Mutating a nanobody against the ribonuclease VapC

The target, bacterial ribonuclease VapC: MSASLDANVVLRLLLNDVPKQHDAAVALLQAGGTFVVSDIALVETVFVLGRAYGLTREQQREAIHGLVILPQIVANASLFDRALALYVKHPKLSFEDCYLVTSADMTANQPLYTFDRKLASQTDAHLLVTA

The starting nanobody, numbered sequentially along the chain: QVQLQESGGGLVQAGGSLRLSCAASGSTSSIIRMGWYRQAPGKEREQVAGIIGGDYPKYADSVKGRFTISRDNDTVYLQMNSLKPEDTAVYYCAANPPLYNIGLGRVTYWGQGTQVTVSS

Co-folded model of the target and the binder:
């Protein structure tokens, strides 16, 4: 059986900040089957972990890594491992930008064009120059 | 592997204050939650306060308004004000990785405990 988890279910699993919802999410995983966590849900999860809970970038990386290696979870683990490594290495870049540049490379759609000077100077992204 | 070291316990008169500290060392980037538990003789260990990240504190009802938890990187503090004899217990620092409740070898790390005694 296959199903999907949204970012809030993922957050309850990771944090146990709402015990009844955490327990329900754990029970769901223990009942068997596989669960897809989409790229959008993971990007949202990274954002919320930092913004709402004050986790450091390394803590965000550890949390996502621990999730995506679970046998019940289907997700783009290689993409997120690479994007999160870039995110930790570059404190001035958003995770969303690290995801975009990583995804462009991994899907052979490089370079990513951007108007963001920090992104272009710190990654393989290319600054789109205006006349 | 995370090691936790508590300090700041001791004897205090009712109405007094103490500040507990707990320093984490080792693989601390895996720790998302730190907190304090206490165990009085003949009672079960109970959570006193916890903090997720640096910004998300929670408190037991019995200590709300009197105790404040805070975290600075890998050190967590518990400021205990207006202490009562009922607060007498061994206080344990705890730390949790993400996904610690799902049986994948991710466990709560515990300190050795520090005694707090509140005399009347």
């Amino acid at each position: 059986m296959s199903a999907s988890l949204d970012a809030n279910v993922v957050l309850r699993l990771l944090l146990n900040d709402v015990p009844k919802q955490h327990d329900a999410a754990v029970a769901l995983l223990q009942a068997g089957g596989t669960f897809v966590v989409s790229d959008i849900a993971l990007v949202e999860t990274v954002f919320v972990l930092g913004r709402a809970y004050g986790l450091t970038r390394e803590q965000q990386r550890e949390a996502i890594h621990g999730l995506v290696i679970l046998p019940q979870i289907v997700a783009n683990a290689s993409l997120f491992d690479r994007a999160l490594a870039l995110y930790v290495k570059h404190p001035k870049l958003s995770f969303e930008d690290c995801y975009l540049v990583t995804s462009a490379d991994m899907t052979a759609n490089q370079p990513l064009y951007t108007f963001d000077r920090k992104l272009a100077s710190q990654t393989d992204a290319h600054l789109l120059v205006t006349a | 592997q995370v090691q936790l070291q508590e300090s700041g316990g001791g004897l205090v008169q009712a109405g007094g204050s103490l500040r507990l500290s707990c320093a984490a060392s080792g693989s601390t980037s895996s720790i998302i939650r730190m907190g304090w538990y206490r165990q009085a003789p003949g009672k079960e260990r109970e959570q006193v306060a916890g903090i997720i990240g640096g910004d998300y504190p929670k408190y037991a009802d019995s200590v709300k308004g009197r105790f404040t938890i805070s975290r600075d990187n890998d050190t967590v503090y518990l400021q205990m004000n207006s202490l009562k004899p009922e607060d007498t217990a061994v206080y344990y620092c705890a730390a949790n990785p993400p996904l610690y409740n799902i049986g994948l070898g991710r466990v709560t790390y515990w300190g050795q405990g520090t005694q707090v005694t509140v005399s009347s």

All structures and binding outcomes here are computed predictions, with no experimental measurements behind them.

Design 1. The starting nanobody received D55N and P98A. D55, in CDR2, only grazed target Y53, while P98, in CDR3, rested against target A63. The variant was predicted to bind more tightly than the starting nanobody and became the running best. N55 formed a hydrogen bond to the backbone of target G54, and A98 reached target L14 as well as A63. An amide can donate a hydrogen bond where a carboxylate cannot, and alanine relaxes proline's backbone constraint, so either mutation could have helped.

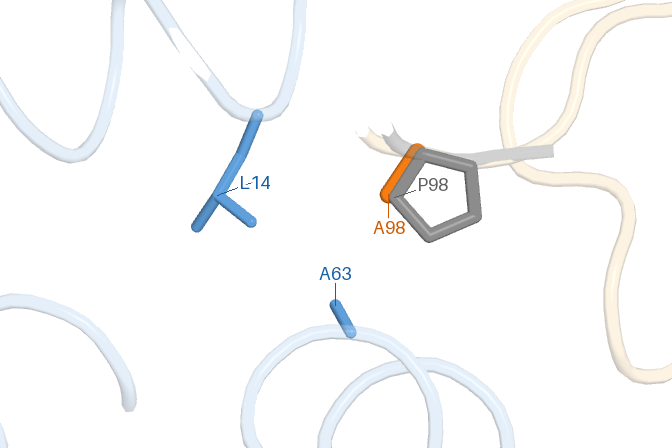
P98A beside target L14 and A63, with the old side chain gray, the new one orange and target residues blue. Here and below, any dashes link polar atoms that lie close in one sampled model; a bond that most other predictions lack is treated as absent in the text.

Design 2. Next came S29K in CDR1 and G54L in CDR2. S29 had hydrogen-bonded to target E62, and binder G54 had made a backbone-to-backbone hydrogen bond with target Y53. Predicted binding held about level, and the running best was unchanged. K29 lay against target E58, while L54 preserved the backbone bond. Binder N55 gave up its bond to target G54 but settled against target Y53, and binder Y56 reached target D17. These gains and losses may have cancelled out.

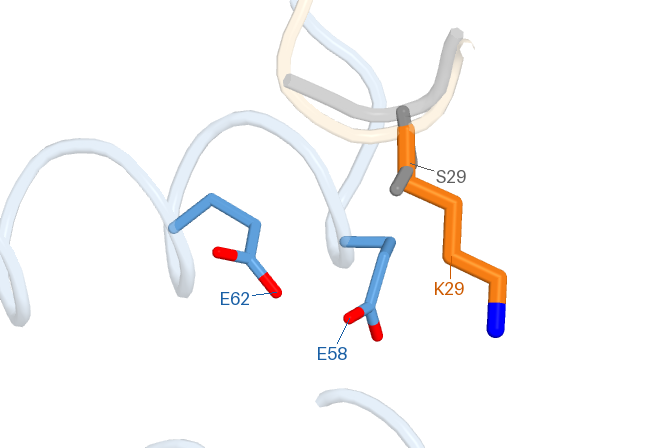
S29K with target E58 and E62.

Design 3. L99N and R106S both altered CDR3. L99 had nestled among target L13, L14, G66 and L67, its backbone hydrogen-bonded to that of L14, whereas R106 only brushed target G66. Applied to the running best, the pair was predicted to disfavor binding and was dropped. N99 hydrogen-bonded to target H22 and S106 to target N16, but the leucine's contacts disappeared, and binder I32 left target L15. The new polar bonds probably could not repay the loss of hydrophobic packing.

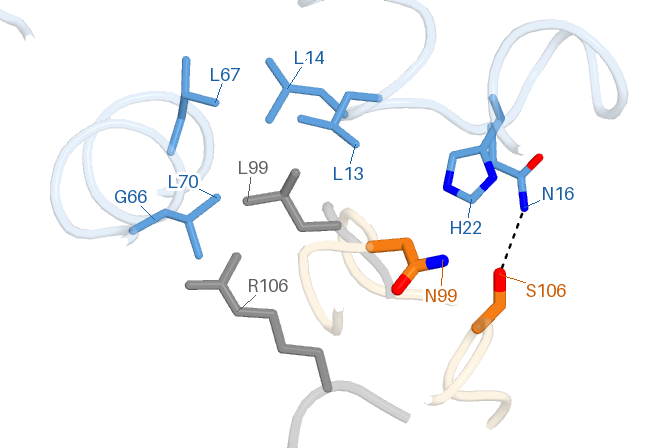
L99N and R106S with target L13, L14, N16, H22, G66, L67 and L70.

Design 4. R33N in CDR1 was combined with Y100N in CDR3. R33 had hydrogen-bonded to the backbone of target N16, and Y100 had both bonded to and leaned against that residue. There was reason to expect weaker binding, and neither mutation was kept. N33 scarcely reached target N16, and N100 only skimmed target L70. Binder I32 lost target L15, and binder L99 lost its backbone bond to target L14. Shortening both side chains around target N16 apparently loosened the neighboring contacts too.

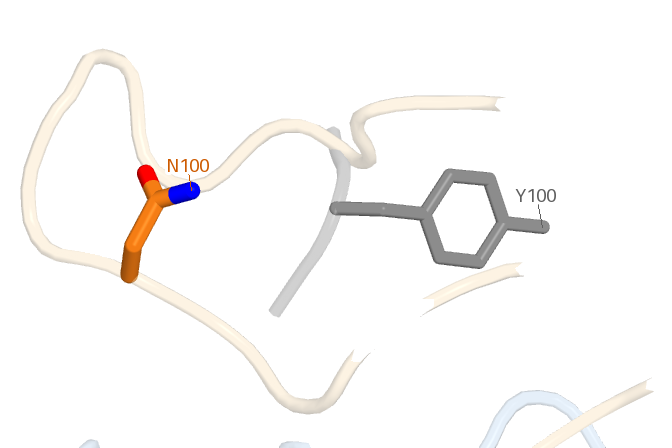
Y100N, with the old binder laid onto the new pose and no target residue near enough to draw.

Design 5. R33K was paired with L104V in CDR3. R33 had bonded to the backbone of target N16, and L104 had rested on target L70. Predicted binding after these mutations improved, and the design became the running best. K33 hydrogen-bonded to the backbones of target L15 and N16. V104 made no lasting contact, and binder Y100 no longer leaned on target N16. Lysine's compact charged tip may have suited the backbone carbonyls better, although its contribution was not separated from that of L104V.

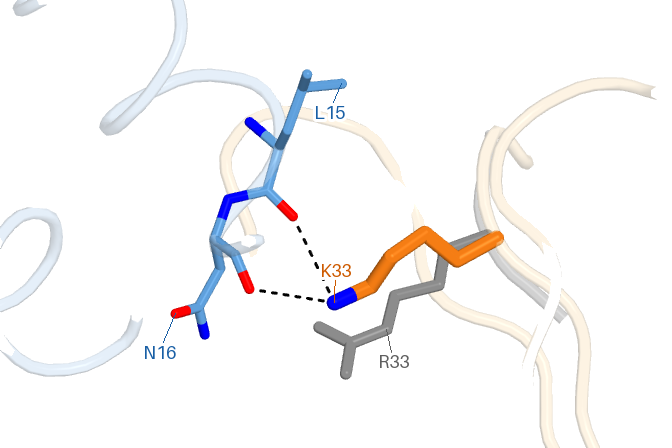
R33K with target L15 and N16.

Design 6. S29Y in CDR1 accompanied Y56E in CDR2. S29 now lay against target E58, and Y56 against target Y53. The variant was predicted to bind far less tightly than the running best and was discarded. It could not be placed reliably on the target, so its contacts were unknown. Glutamate may have sacrificed aromatic packing while adding negative charge near target D17, or tyrosine may have fitted poorly at position 29.

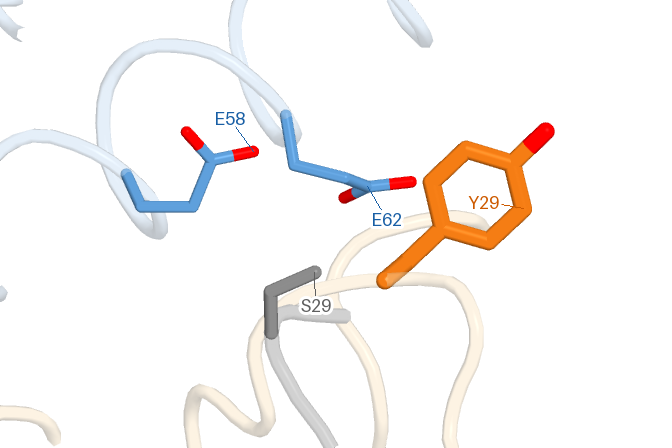
S29Y with target E58 and E62, the variant laid onto the earlier design's pose.

Design 7. G53M and G54W replaced adjacent glycines in CDR2. Binder G53 had lightly touched target Y53, G54 and L55, and binder G54 had bonded to the backbone of target Y53. Predicted binding worsened greatly, and the running best stood. No dependable binding geometry emerged. Because position 54 had accepted leucine in design 2, the likelier difficulties were crowding at position 53 or the greater bulk of tryptophan.

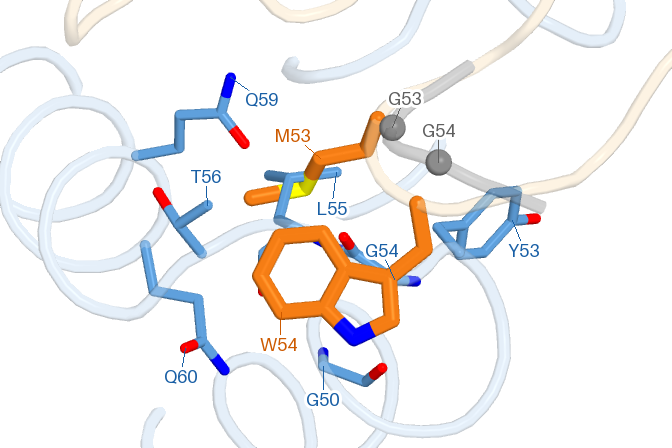
G53M and G54W laid onto the earlier design's pose, near target Y53, G54, L55 and Q59.

Design 8. S30L in CDR1 was tried with G54L. S30 had sat against target E62, and binder G54 had supplied the backbone bond to target Y53. Together the mutations were computed to disfavor binding and were not retained. Both leucines preserved those contacts, and binder N55 added a backbone bond to target Y53, but binder S29 lost target E58. Since G54L had been tolerated in a different pairing, leucine beside the charged target E62 was the more likely cause, though the contacts did not settle this.

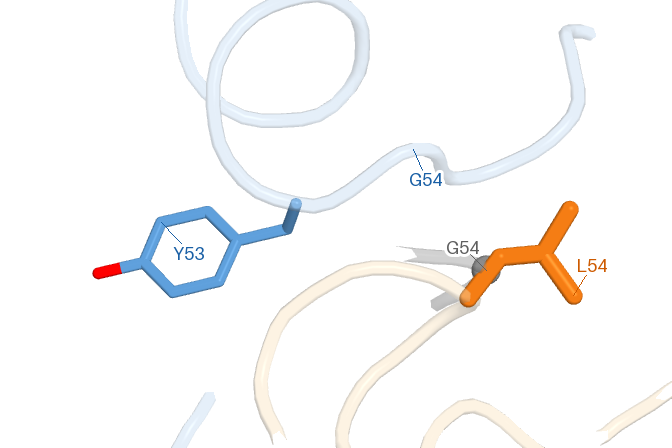
G54L with target Y53 and G54.

Design 9. Y56Q was combined with L99N. Y56 had lain against target Y53, and L99 against target L13, L14, G66 and L67. Binding was expected to be much weaker, and the pair was rejected. Q56 stayed against target Y53, and both it and binder N55 hydrogen-bonded to the backbone of target A52. N99 retained the backbone bond to target L14 but none of the leucine's packing. As in design 3, extra hydrogen bonds seemed a poor exchange for hydrophobic contact, and losing the ring at position 56 may have added to the cost.

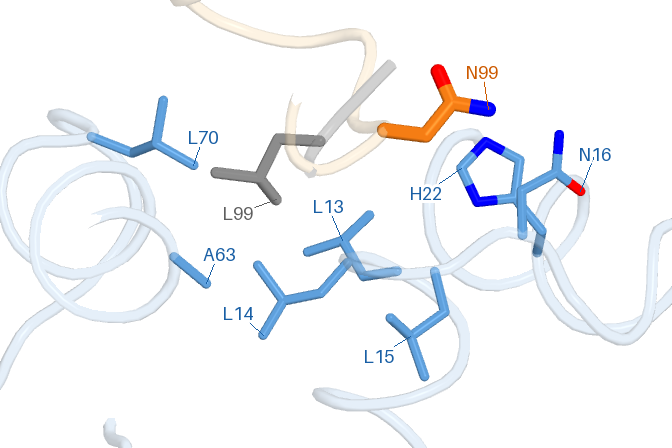
L99N among target L13, L14, L15, N16, H22, A63 and L70.

Design 10. N55D restored the original aspartate in CDR2, alongside P97N in CDR3. N55 had been in light contact with target R51, A52, Y53 and G54, while P97 had no persistent partner. Predicted binding fell sharply, and neither mutation was carried forward. The complex had no trustworthy arrangement to inspect. Proline may have shaped CDR3 without touching the target, and aspartate may have been unwelcome near the target's backbone carbonyls.

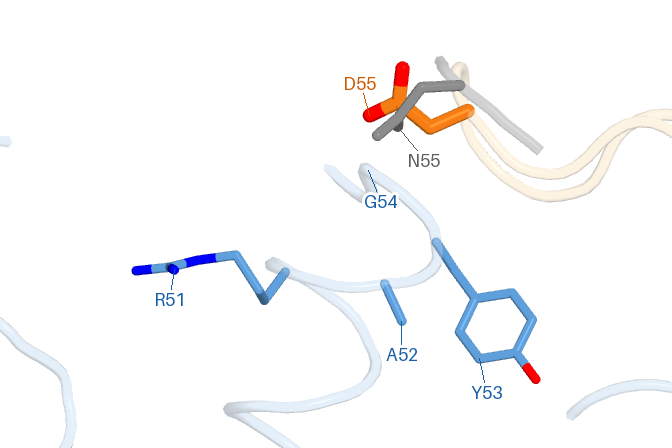
N55D with target R51, A52, Y53 and G54.

Design 11. N55D was next joined by L99G. N55 had skirted target residues 51 to 54, and L99 had occupied the patch around target L13, L14, G66 and L67. The variant was predicted to bind less tightly than the running best and was set aside. D55 made no sustained contact, and binder G54 lost its bond to target Y53. G99 kept only the backbone bond to target L14. Binder Y100 regained target N16, and binder N101 bonded to and rested on target H22, but this apparently could not offset the vacated patch and loosened CDR2.

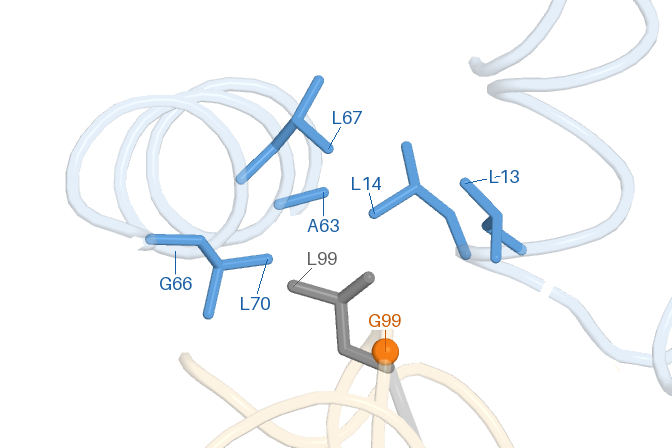
L99G with target L13, L14, A63, G66, L67 and L70.

Design 12. K33Y in CDR1 came with I52W in CDR2. K33 had bonded to the backbones of target L15 and N16, and I52 had fitted against target L15, D17 and Y53. Modelled binding worsened severely, leaving the running best in place. No credible bound structure resulted. Both residues had adjoined target L15, so large rings may have crowded that area, and tyrosine also lacked lysine's charge.

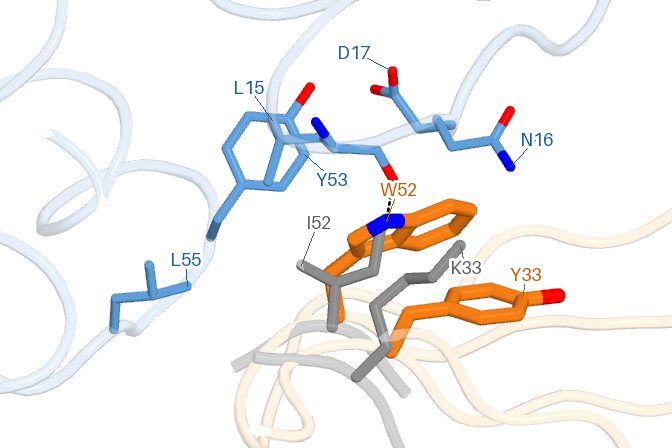
K33Y and I52W with target L15, N16, D17, Y53 and L55.

Design 13. S29N and K33D both changed CDR1. S29 had touched target E58, and K33 had bonded to the backbones of target L15 and N16. Applied to the running best, they were predicted to disfavor binding strongly and were dropped. N29 stayed against target E58, but D33 only grazed target N16, and binder I32 lost target L15. Position 33 was the likelier cause, since a short acidic side chain cannot donate hydrogen bonds to backbone carbonyls.

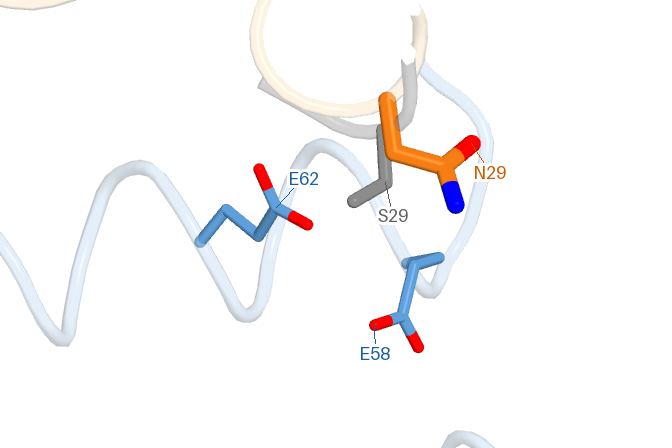
S29N with target E58 and E62.

Design 14. G53I in CDR2 was paired with Y100F in CDR3. Binder G53 had brushed target Y53, G54 and L55, and Y100 now only brushed target N16 and H22. There was reason to expect far weaker binding, and the design was discarded. Its position on the target was too uncertain to yield contacts. Together with design 7, this suggested little room at position 53, although loss of the tyrosine hydroxyl could also have mattered.

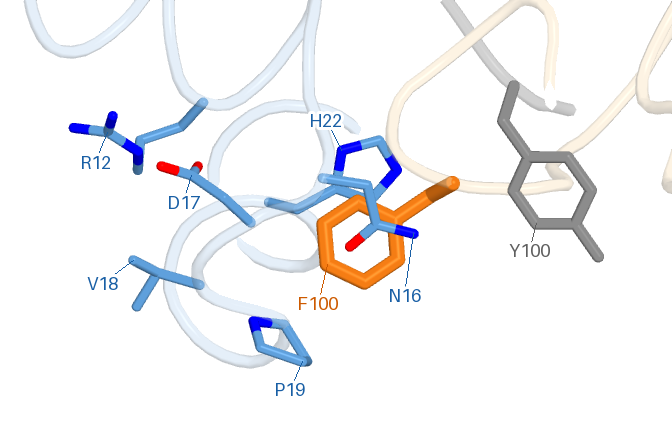
Y100F laid onto the earlier design's pose, near target N16, D17 and H22.

Design 15. G54S and K58G both lay in CDR2. Binder G54 had bonded to the backbone of target Y53, while K58 now had only marginal contact with target D17. Predicted binding improved, and this design became the running best. S54 preserved the bond to target Y53 and added one to the backbone of target G54, whereas G58 had no regular contact. The small hydroxyl side chain plausibly secured the loop, but K58G may have shared the credit.

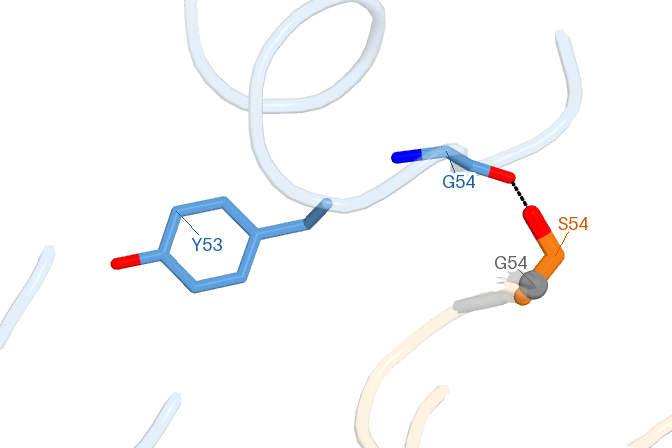
G54S with target Y53 and G54.

Design 16. Y56F was combined with R106K. Y56 had rested against target Y53, and R106 had skimmed target E62 and G66. The variant was predicted to bind less tightly than the running best and was not kept. F56 stayed against target Y53, while K106 had no stable partner. Binder N101 gained a hydrogen bond to target H22, but binder I102 lost target L70. A shift in CDR3 may have been responsible, though the contacts did not show which mutation mattered.

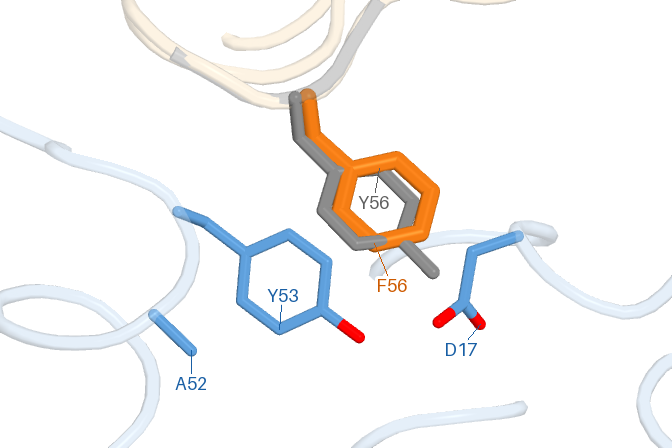
Y56F with target D17, A52 and Y53.

Design 15 was the best overall, carrying R33K, G54S, D55N, K58G, P98A and L104V. It was predicted to bind far better than the starting nanobody, and its interface was modelled with confidence.

Its sequence: QVQLQESGGGLVQAGGSLRLSCAASGSTSSIIKMGWYRQAPGKEREQVAGIIGSNYPGYADSVKGRFTISRDNDTVYLQMNSLKPEDTAVYYCAANPALYNIGVGRVTYWGQGTQVTVSS

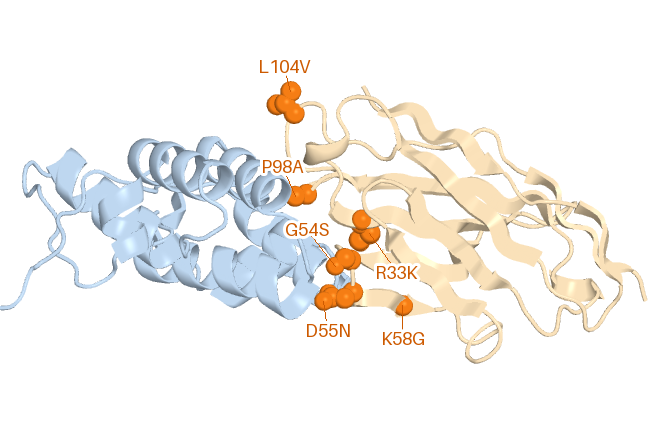
The final complex, with the target pale blue, the binder pale orange and side chains that differ from the start as orange spheres.

Against VapC, the predictions favored hydrophobic packing combined with hydrogen bonds to the target's backbone. In CDR3, they favored leucine at 99 against target L13, L14, G66 and L67, with a small alanine at 98 against target L14 and A63. Binder I102 covered target V26 and L70. In CDR1, lysine at 33 suited the backbones of target L15 and N16, while binder I32 met target L15, L55 and Q59, and binder I31 bonded through its backbone to Q59. In CDR2, the preferred arrangement placed isoleucine at 52 and tyrosine at 56 against target Y53, with glycine at 53 and neutral hydrogen-bond donors, serine and asparagine, at 54 and 55.

The predictions disfavored designs with asparagine or glycine at binder position 99, short or aromatic residues at 33, added bulk at 52 or 53, acidic residues at 55 or 56, or the loss of P97. Because every mutation was tested with a partner, these preferences remain inferences, best supported where they recurred, as at positions 33, 53, 55 and 99.